# Shaping a nanobody to a Rhizobium DUF1902 protein

A phenylalanine projects from a helix of the target, a DUF1902 domain-containing protein from Rhizobium, with acidic side chains and a glutamate-rich strand nearby. The binder is a nanobody, numbered sequentially rather than by an antibody scheme. All structures and binding effects here are computed, so they are plausible estimates and not measurements.

Target: MTTIKRYQVEQHTACDGWTNTWTEEEGGETTLQTFSSRAEAMAALTEFLEDLRVAVEAGDMAETYHRADFRVRAVRSRAGVEA

Starting nanobody: QVQLQESGGGLVQPGGSLRLSCAASGRTYSNDITSWFRQAPGKEREFVAVAIWSIDKTFYADSVQGRFTVSRDDAKNTVYLQMNSLKPEDTAVYYCAIKSYGSGSRAKTYWGQGTQVTVSA

Co-folded model of the target and the binder:
């Protein structure tokens, strides 16, 4: 069995630690979202965090979300899934 | 490759309630950010609400806080906007939008065509 390196975004939670809550849903199937490169995962995370910051500011809330609460982690997956 | 279909708009009296639906078809992601906007004739589009599902947070414009609620039915890939205590100033075309952070693509924003909400005495 051949596996390949992929990347996922994980969020740190106080109770459960680092967890990948980013999933893909299609045709009634739920799978963990992964990226083919670290750069793609980082770009997605960076854009998500900017949108999060804008949303919090628009809602006039004091709560902030820090980049340190998220990370990109390498994982292994079965080969041949790249589109 | 997400298509959005909005429904639930209509004519209602002040103080009434409506529930708008935004049904998504195609591939969706748990990190999608779902927003509702509205636009009255001759005015700029106005933010109404945003739901950030991956962190379980919702935010609302001051003008609708406490009256509007966003929710989701994951099994139906449908987002709802429950609008209570409606006022004439809520009259507008309401749009849902989804911003996706999908694999292999840059983030993209998908829009529905809008649904008319009219609140009049």
């Amino acid at each position: 069995m051949t596996t390949i390196k992929r990347y996922q975004v994980e969020q740190h939670t106080a109770c459960d630690g680092w967890t990948n809550t980013w999933t893909e849903e299609e045709g009634g199937e739920t799978t963990l979202q992964t990226f083919s490169s670290r750069a793609e995962a980082m770009a997605a995370l960076t854009e998500f965090l900017e949108d999060l910051r804008v949303a919090v500011e628009a809602g006039d809330m004091a709560e902030t979300y820090h980049r340190a609460d998220f990370r990109v982690r390498a994982v292994r997956s079965r080969a041949g899934v790249e589109a | 490759q997400v298509q959005l279909q909005e429904s639930g708009g209509g004519l209602v009296q002040p103080g009434g309630s409506l529930r708008l639906s935004c049904a998504a078809s195609g591939r969706t992601y748990s990190n999608d950010i779902t927003s509702w906007f509205r636009q009255a004739p001759g005015k700029e589009r106005e933010f109404v609400a945003v739901a950030i599902w991956s962190i379980d947070k919702t935010f609302y414009a001051d003008s609708v806080q406490g009256r509007f609620t966003v929710s989701r039915d994951d099994a139906k890939n449908t987002v709802y906007l429950q609008m209570n205590s409606l006022k004439p100033e809520d009259t507008a075309v309401y749009y849902c939008a989804i911003k996706s952070y999908g694999s292999g693509s840059r983030a993209k924003t998908y829009w529905g065509q809008g649904t008319q909400v009219t609140v009049s005495a």

Initially, the nanobody's CDR1 pairs with the strand, CDR2 covers target Phe48 and its hydrophobic neighbors, and CDR3 meets target Glu47 and Asp51. Each mutant is compared with the template, the best design so far. Residues belong to the nanobody unless assigned to the target.

## 1. Arg106Lys

Arg106Lys is predicted to be tolerated. Either side chain only grazes target Glu47 from CDR3, and the positive charge is conserved. The template stays.

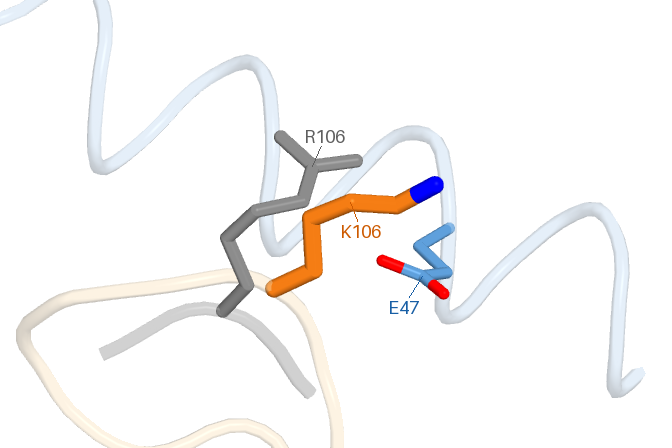
Arg106Lys near target Glu47, with the old side chain gray, the new one orange and target residues blue. Each close-up shows one of several predicted models, with close polar atoms joined by dashes; the description keeps to bonds found in a majority of the models.

## 2. Ile52Gly/Ile55Tyr/Gly102Ser

Ile52Gly/Ile55Tyr/Gly102Ser is expected to be a weaker binder and is dropped. In CDR2 of the template, Ile52 rests against target Phe48 and Leu52, and Ile55 against target Leu52 and Tyr65; Gly102 is peripheral. Disturbing this hydrophobic cover may be costly, but the mutant cannot be placed reliably.

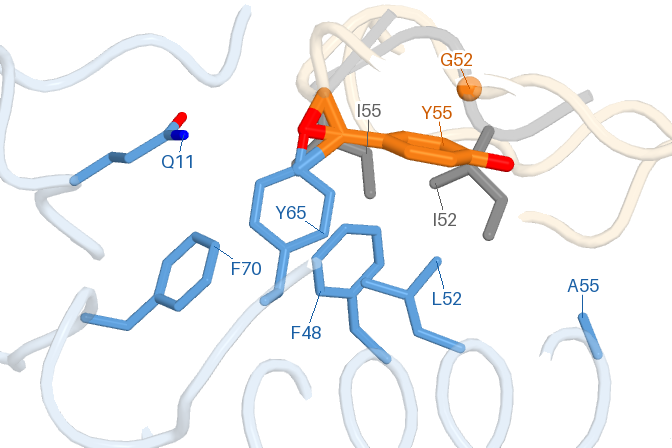
Ile55Tyr and Ile52Gly beside target Phe48, Leu52 and Tyr65.

## 3. Tyr29Phe/Ile52Val/Tyr101Phe

With Tyr29Phe/Ile52Val/Tyr101Phe, predicted affinity falls sharply, so the template stands. Tyr29 normally lies against target Glu24 and Gln33, while Tyr101 covers target Glu47, Phe48 and Asp51 and hydrogen-bonds to that aspartate. The swaps remove both hydroxyls and shorten Ile52. With no dependable pose, their effects cannot be separated.

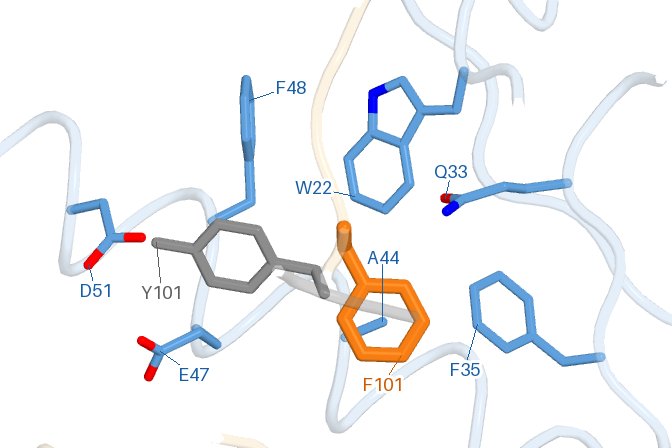
Tyr101Phe among target Glu47, Phe48 and Asp51.

## 4. Thr28Lys

Thr28Lys leaves predicted affinity essentially unchanged and is not adopted. This CDR1 position hydrogen-bonds to target Glu25 backbone to backbone, which lysine does equally well. The added charge finds no salt bridge.

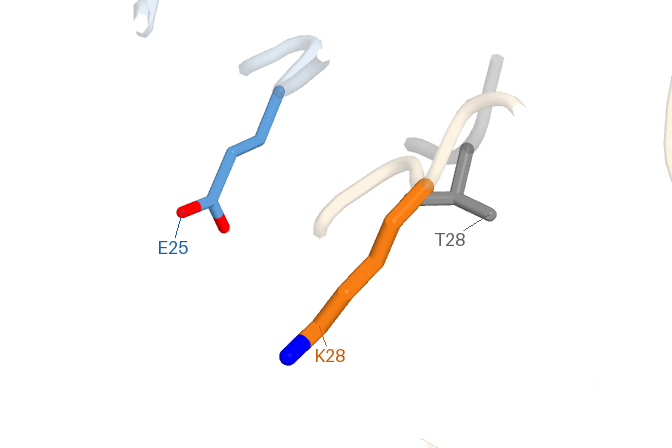
Thr28Lys alongside target Glu25.

## 5. Ile33Phe/Lys57Asn/Phe59Trp

Ile33Phe/Lys57Asn/Phe59Trp makes the modelled interaction stronger and becomes the template. Ile33 reached only target Phe48, whereas the larger Phe33 also reaches target Asp51 and Leu52. Asn57 exchanges a salt bridge with target Glu63 for packing on target Met61 and a hydrogen bond to target Tyr65. Trp59 keeps target Met61 but leaves target Ala55, Val56 and Gly59 for Asp60.

Elsewhere, Ile52 loses target Leu52, and the Tyr101 backbone loses its bond to target Gln33. Fuller coverage of the helix may outweigh these losses, though the credit belongs to the swaps together.

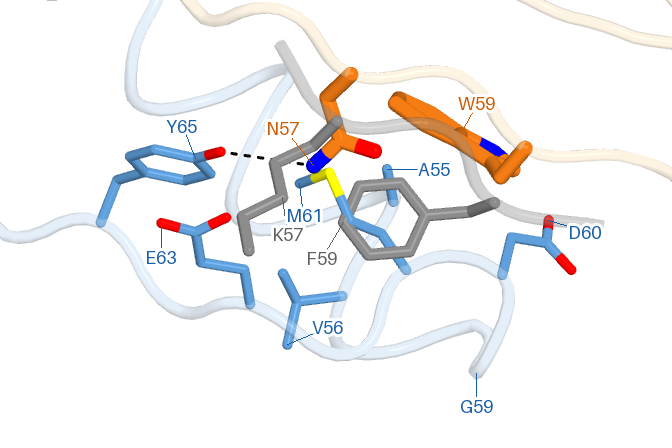
Phe59Trp and Lys57Asn around target Met61, Glu63 and Tyr65.

## 6. Ser54Val

Ser54Val is predicted to be neutral, and the template keeps serine. Valine turns glancing CDR2 contacts with target Thr21 and Phe48 into packing, and Tyr101 regains its backbone bond. However, Lys99 stops packing on target Asp51, so gains and losses may cancel.

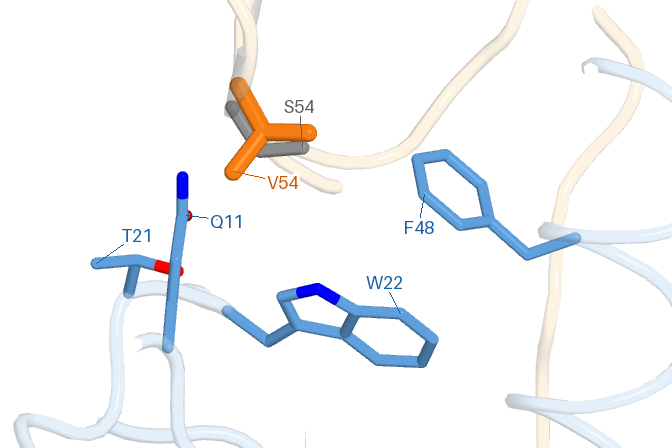
Ser54Val near target Thr21, Trp22 and Phe48.

## 7. Asn57Lys/Tyr101Gly/Arg106Lys

Asn57Lys/Tyr101Gly/Arg106Lys is predicted to be severely damaging and is discarded. No convincing pose emerges. Lys57 was present at the start and Lys106 was tolerated earlier, so suspicion falls on Gly101, which removes the ring and hydroxyl that engage the target helix. Losing Asn57's hydrogen bond may also contribute.

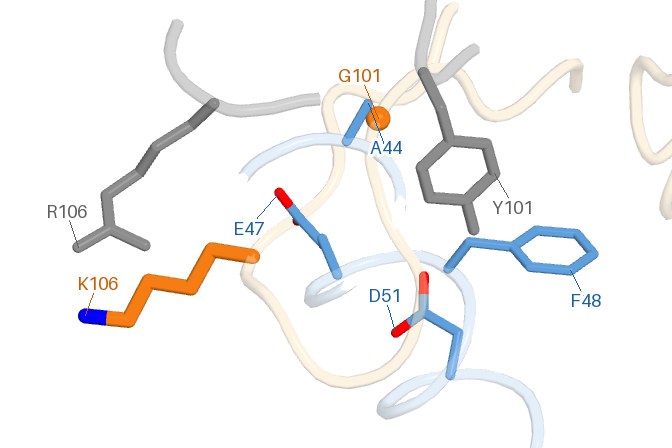
Tyr101Gly and Arg106Lys, overlaid on the template's pose, near target Glu47, Phe48 and Asp51.

## 8. Trp53Arg

Predicted affinity rises with Trp53Arg, which joins the template. Tryptophan had no steady partner, whereas arginine reaches from CDR2 to form a salt bridge with target Glu25. This charge pairing probably explains the gain. In addition, Trp59 moves from target Asp60 onto target Leu52 and Val56, and Tyr101 recovers its backbone bond to target Gln33.

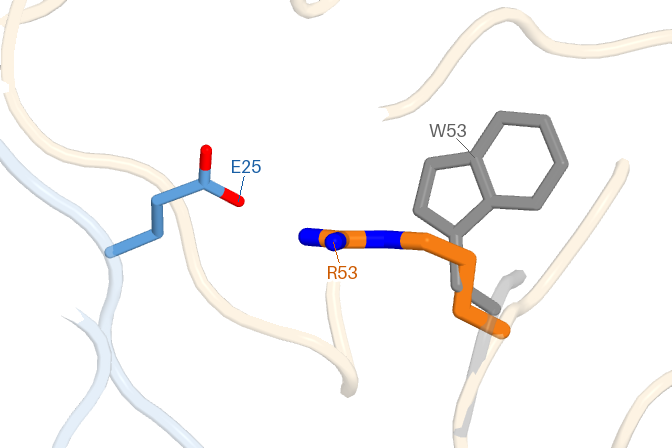
Trp53Arg beside target Glu25.

## 9. Thr28Trp/Ser30Pro/Gly102Leu

The modelled interaction gets much weaker with Thr28Trp/Ser30Pro/Gly102Leu, and the mutant is set aside without a reliable pose. Ser30 normally hydrogen-bonds to the backbone of target Thr21 and Thr23. Proline lacks both a hydroxyl and an amide hydrogen, so it plausibly breaks this pairing. The bulk added at positions 28 and 102 could also interfere.

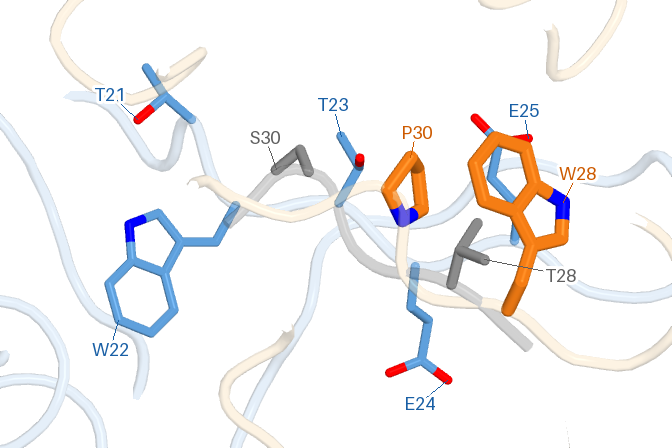
Ser30Pro and Thr28Trp along the target from Thr21 to Glu25.

## 10. Ile55Tyr/Gly102Phe/Ala107Pro

Ile55Tyr/Gly102Phe/Ala107Pro is expected to be a far weaker binder, so the template holds. Tyr55 keeps target Tyr65 and reaches target Gln11 and Phe70, but abandons target Leu52. Phe102 remains peripheral. Pro107 presses on target Glu47, while Lys99 loses its salt bridge to that residue. The new contacts apparently fail to replace those lost on the helix.

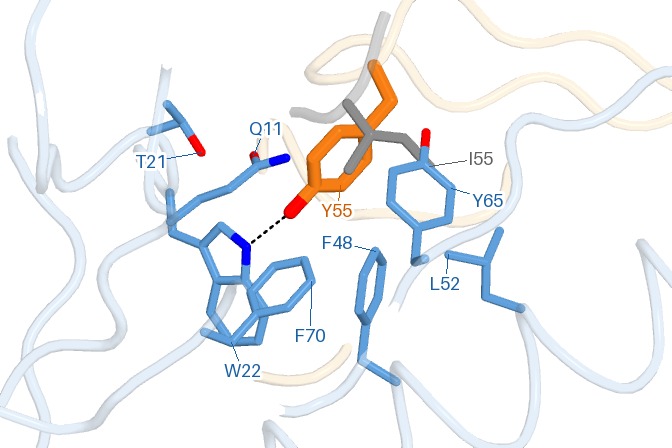
Ile55Tyr among target Gln11, Leu52, Tyr65 and Phe70.

## 11. Trp59Phe/Gly102Ser/Ser105Asn

Trp59Phe/Gly102Ser/Ser105Asn is predicted to be advantageous, and all three swaps are carried forward. The restored Phe59 gives up target Tyr65 but adds target Ala55 to its contacts with target Leu52, Val56 and Met61. The smaller ring may fit this hydrophobic patch better, although no swap is isolated.

In CDR3, Ser102 still only brushes target Gln33 and Phe35, and Asn105 comes just within reach of target Glu47. Tyr101 gains packing on target Trp22, while Lys99 loses packing on target Asp51.

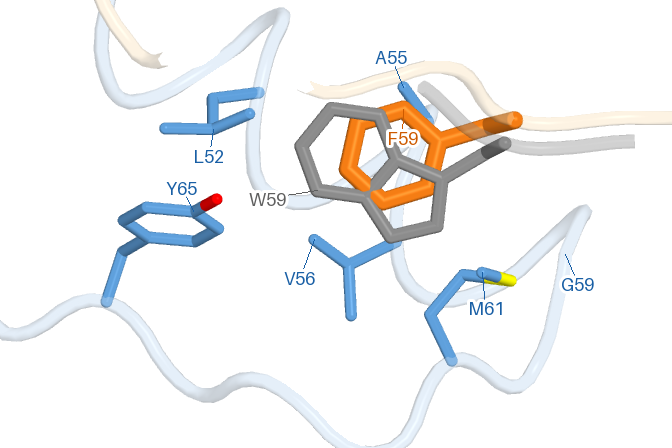
Trp59Phe against target Leu52, Ala55, Val56 and Met61.

## 12. Gly26Lys/Tyr29Leu/Thr58Phe

Predicted affinity is much lower for Gly26Lys/Tyr29Leu/Thr58Phe, which is not kept. Leu29 retains target Glu24 but loses target Gln33, and neighboring Arg27 loses its salt bridge to target Glu26. Lys26 and Phe58 replace faint contacts with no steady ones. The damage may therefore center on CDR1.

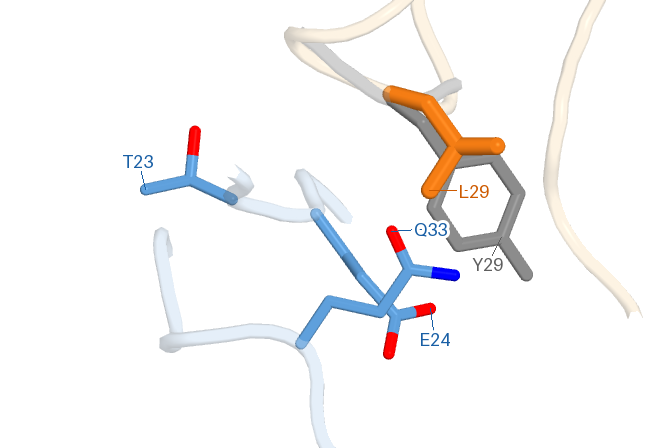
Tyr29Leu near target Thr23, Glu24 and Gln33.

## 13. Tyr29Val

Tyr29Val alone makes predicted affinity fall steeply, so tyrosine stays. The mutant has no trustworthy pose, but this single swap shows that position 29 matters in the model. A short, branched side chain probably cannot replace the phenol lying between target Glu24 and Gln33.

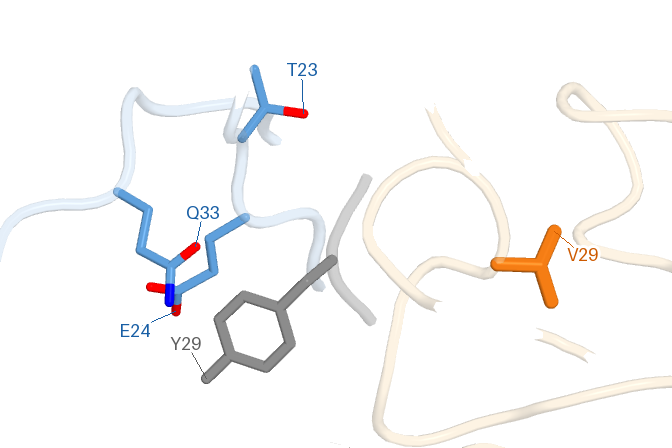
Tyr29Val, overlaid on the template's pose, near target Glu24 and Gln33.

## 14. Tyr29Lys/Ser54Thr/Ser103Leu

Tyr29Lys/Ser54Thr/Ser103Leu is predicted to be strongly damaging and is rejected. Lys29 still packs on target Glu24 and Gln33, Thr54 preserves contact with target Thr21, and Leu103 gives up only glancing contacts. These local changes explain little.

Farther off, Lys99 regains packing on target Asp51, but Asn57 loses a hydrogen bond to target Glu63, and Tyr101 loses target Trp22 and its backbone bond to target Gln33. Tyr29 may help position the other loops, something reach alone would not accomplish.

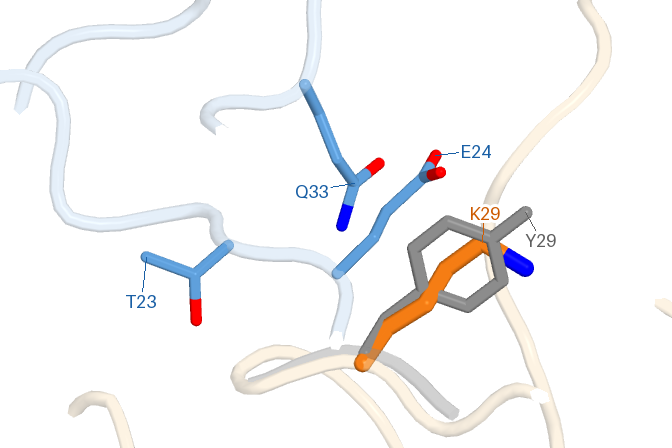
Tyr29Lys beside target Glu24 and Gln33.

## 15. Asn31Ile/Phe59Gly/Asn105Asp

Asn31Ile/Phe59Gly/Asn105Asp yields a far weaker modelled interaction, leaving the template in place. Ile31 still packs on target Trp22 and Phe48 but cannot hydrogen-bond to target Gln33. Gly59 vacates the hydrophobic patch, and Asp105 loses touch with the like-charged target Glu47.

Nearby contacts rearrange: framework Phe47 moves from target Ala58 to Asp60, Ile52 gains target Met61, Ile55 loses target Tyr65, and Asn57 trades target Glu63 for the backbone of target Ala62. This evidently does not compensate.

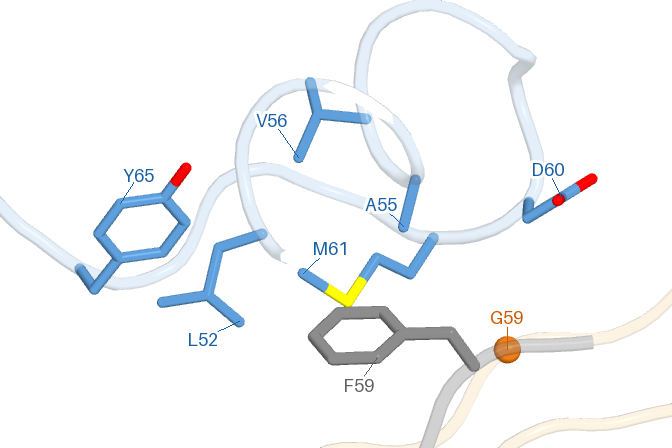
Phe59Gly near target Leu52, Ala55, Val56 and Met61.

## 16. Phe33Ile/Arg53Leu/Ser102Gly

With Phe33Ile/Arg53Leu/Ser102Gly, predicted affinity is far lower, and the template is retained. Ile33 only skims target Phe48, Asp51 and Leu52, Leu53 cannot form the salt bridge to target Glu25, and Gly102 stays peripheral. The pose shifts, pulling Ile55 off target Leu52 and Tyr65, and Phe47 off target Ala58. Losing the ring and the charge together probably unsettles the fit.

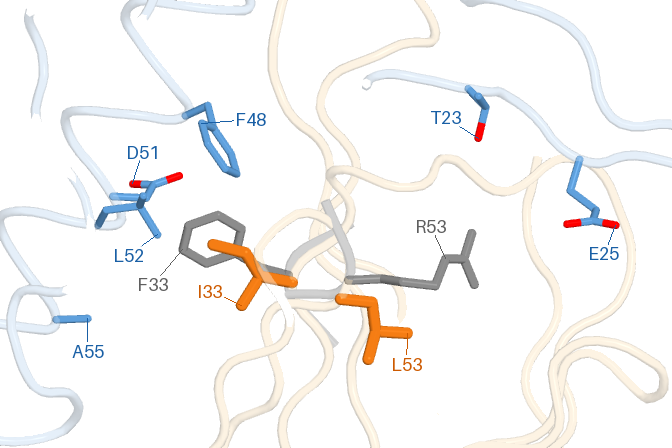
Phe33Ile and Arg53Leu with target Glu25, Phe48, Asp51 and Leu52.

## The resulting design

Mutant 11 is the best overall. It differs from the start by Ile33Phe/Trp53Arg/Lys57Asn/Gly102Ser/Ser105Asn, has a confidently modelled interface, and is expected to be a much stronger binder.

Final nanobody: QVQLQESGGGLVQPGGSLRLSCAASGRTYSNDFTSWFRQAPGKEREFVAVAIRSIDNTFYADSVQGRFTVSRDDAKNTVYLQMNSLKPEDTAVYYCAIKSYSSGNRAKTYWGQGTQVTVSA

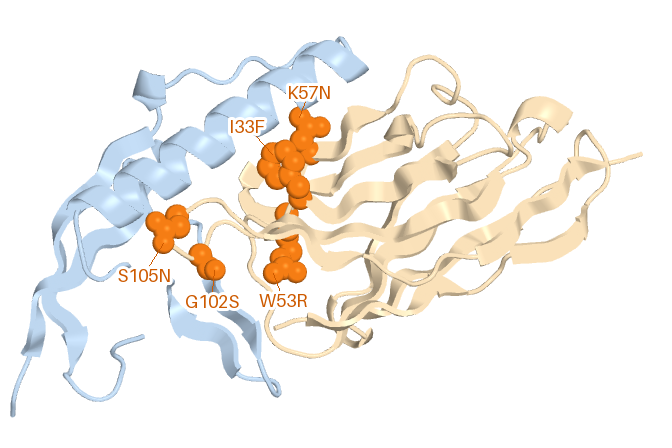
The final complex, with the target pale blue, the nanobody pale orange and side chains that differ from the start as orange spheres.

## What the target wants

Along the target strand, the predictions favor a CDR1 whose positions 28 and 30 can pair backbone to backbone, with tyrosine at 29 and asparagine at 31 meeting target Gln33. They also favor positive charges that reach a partner: Arg27 for target Glu24 and Glu26, Arg53 for target Glu25, and Lys99 for target Glu47 and Asp51.

Over the helix, the favored designs place Phe33 and Tyr101 against target Phe48 and Asp51, isoleucines at 52 and 55, and Phe59 on the patch around target Val56 and Met61. Polar Asn57 bonds to target Glu63 and Tyr65.

Positions 28, 54 and 106 each accept a swap without predicted benefit. The clearest change to avoid is shrinking Tyr29. Judging from combined swaps, the predictions also disfavor proline at 30 or 107, glycine at 52, 59 or 101, tyrosine at 55, and bulky side chains at 102.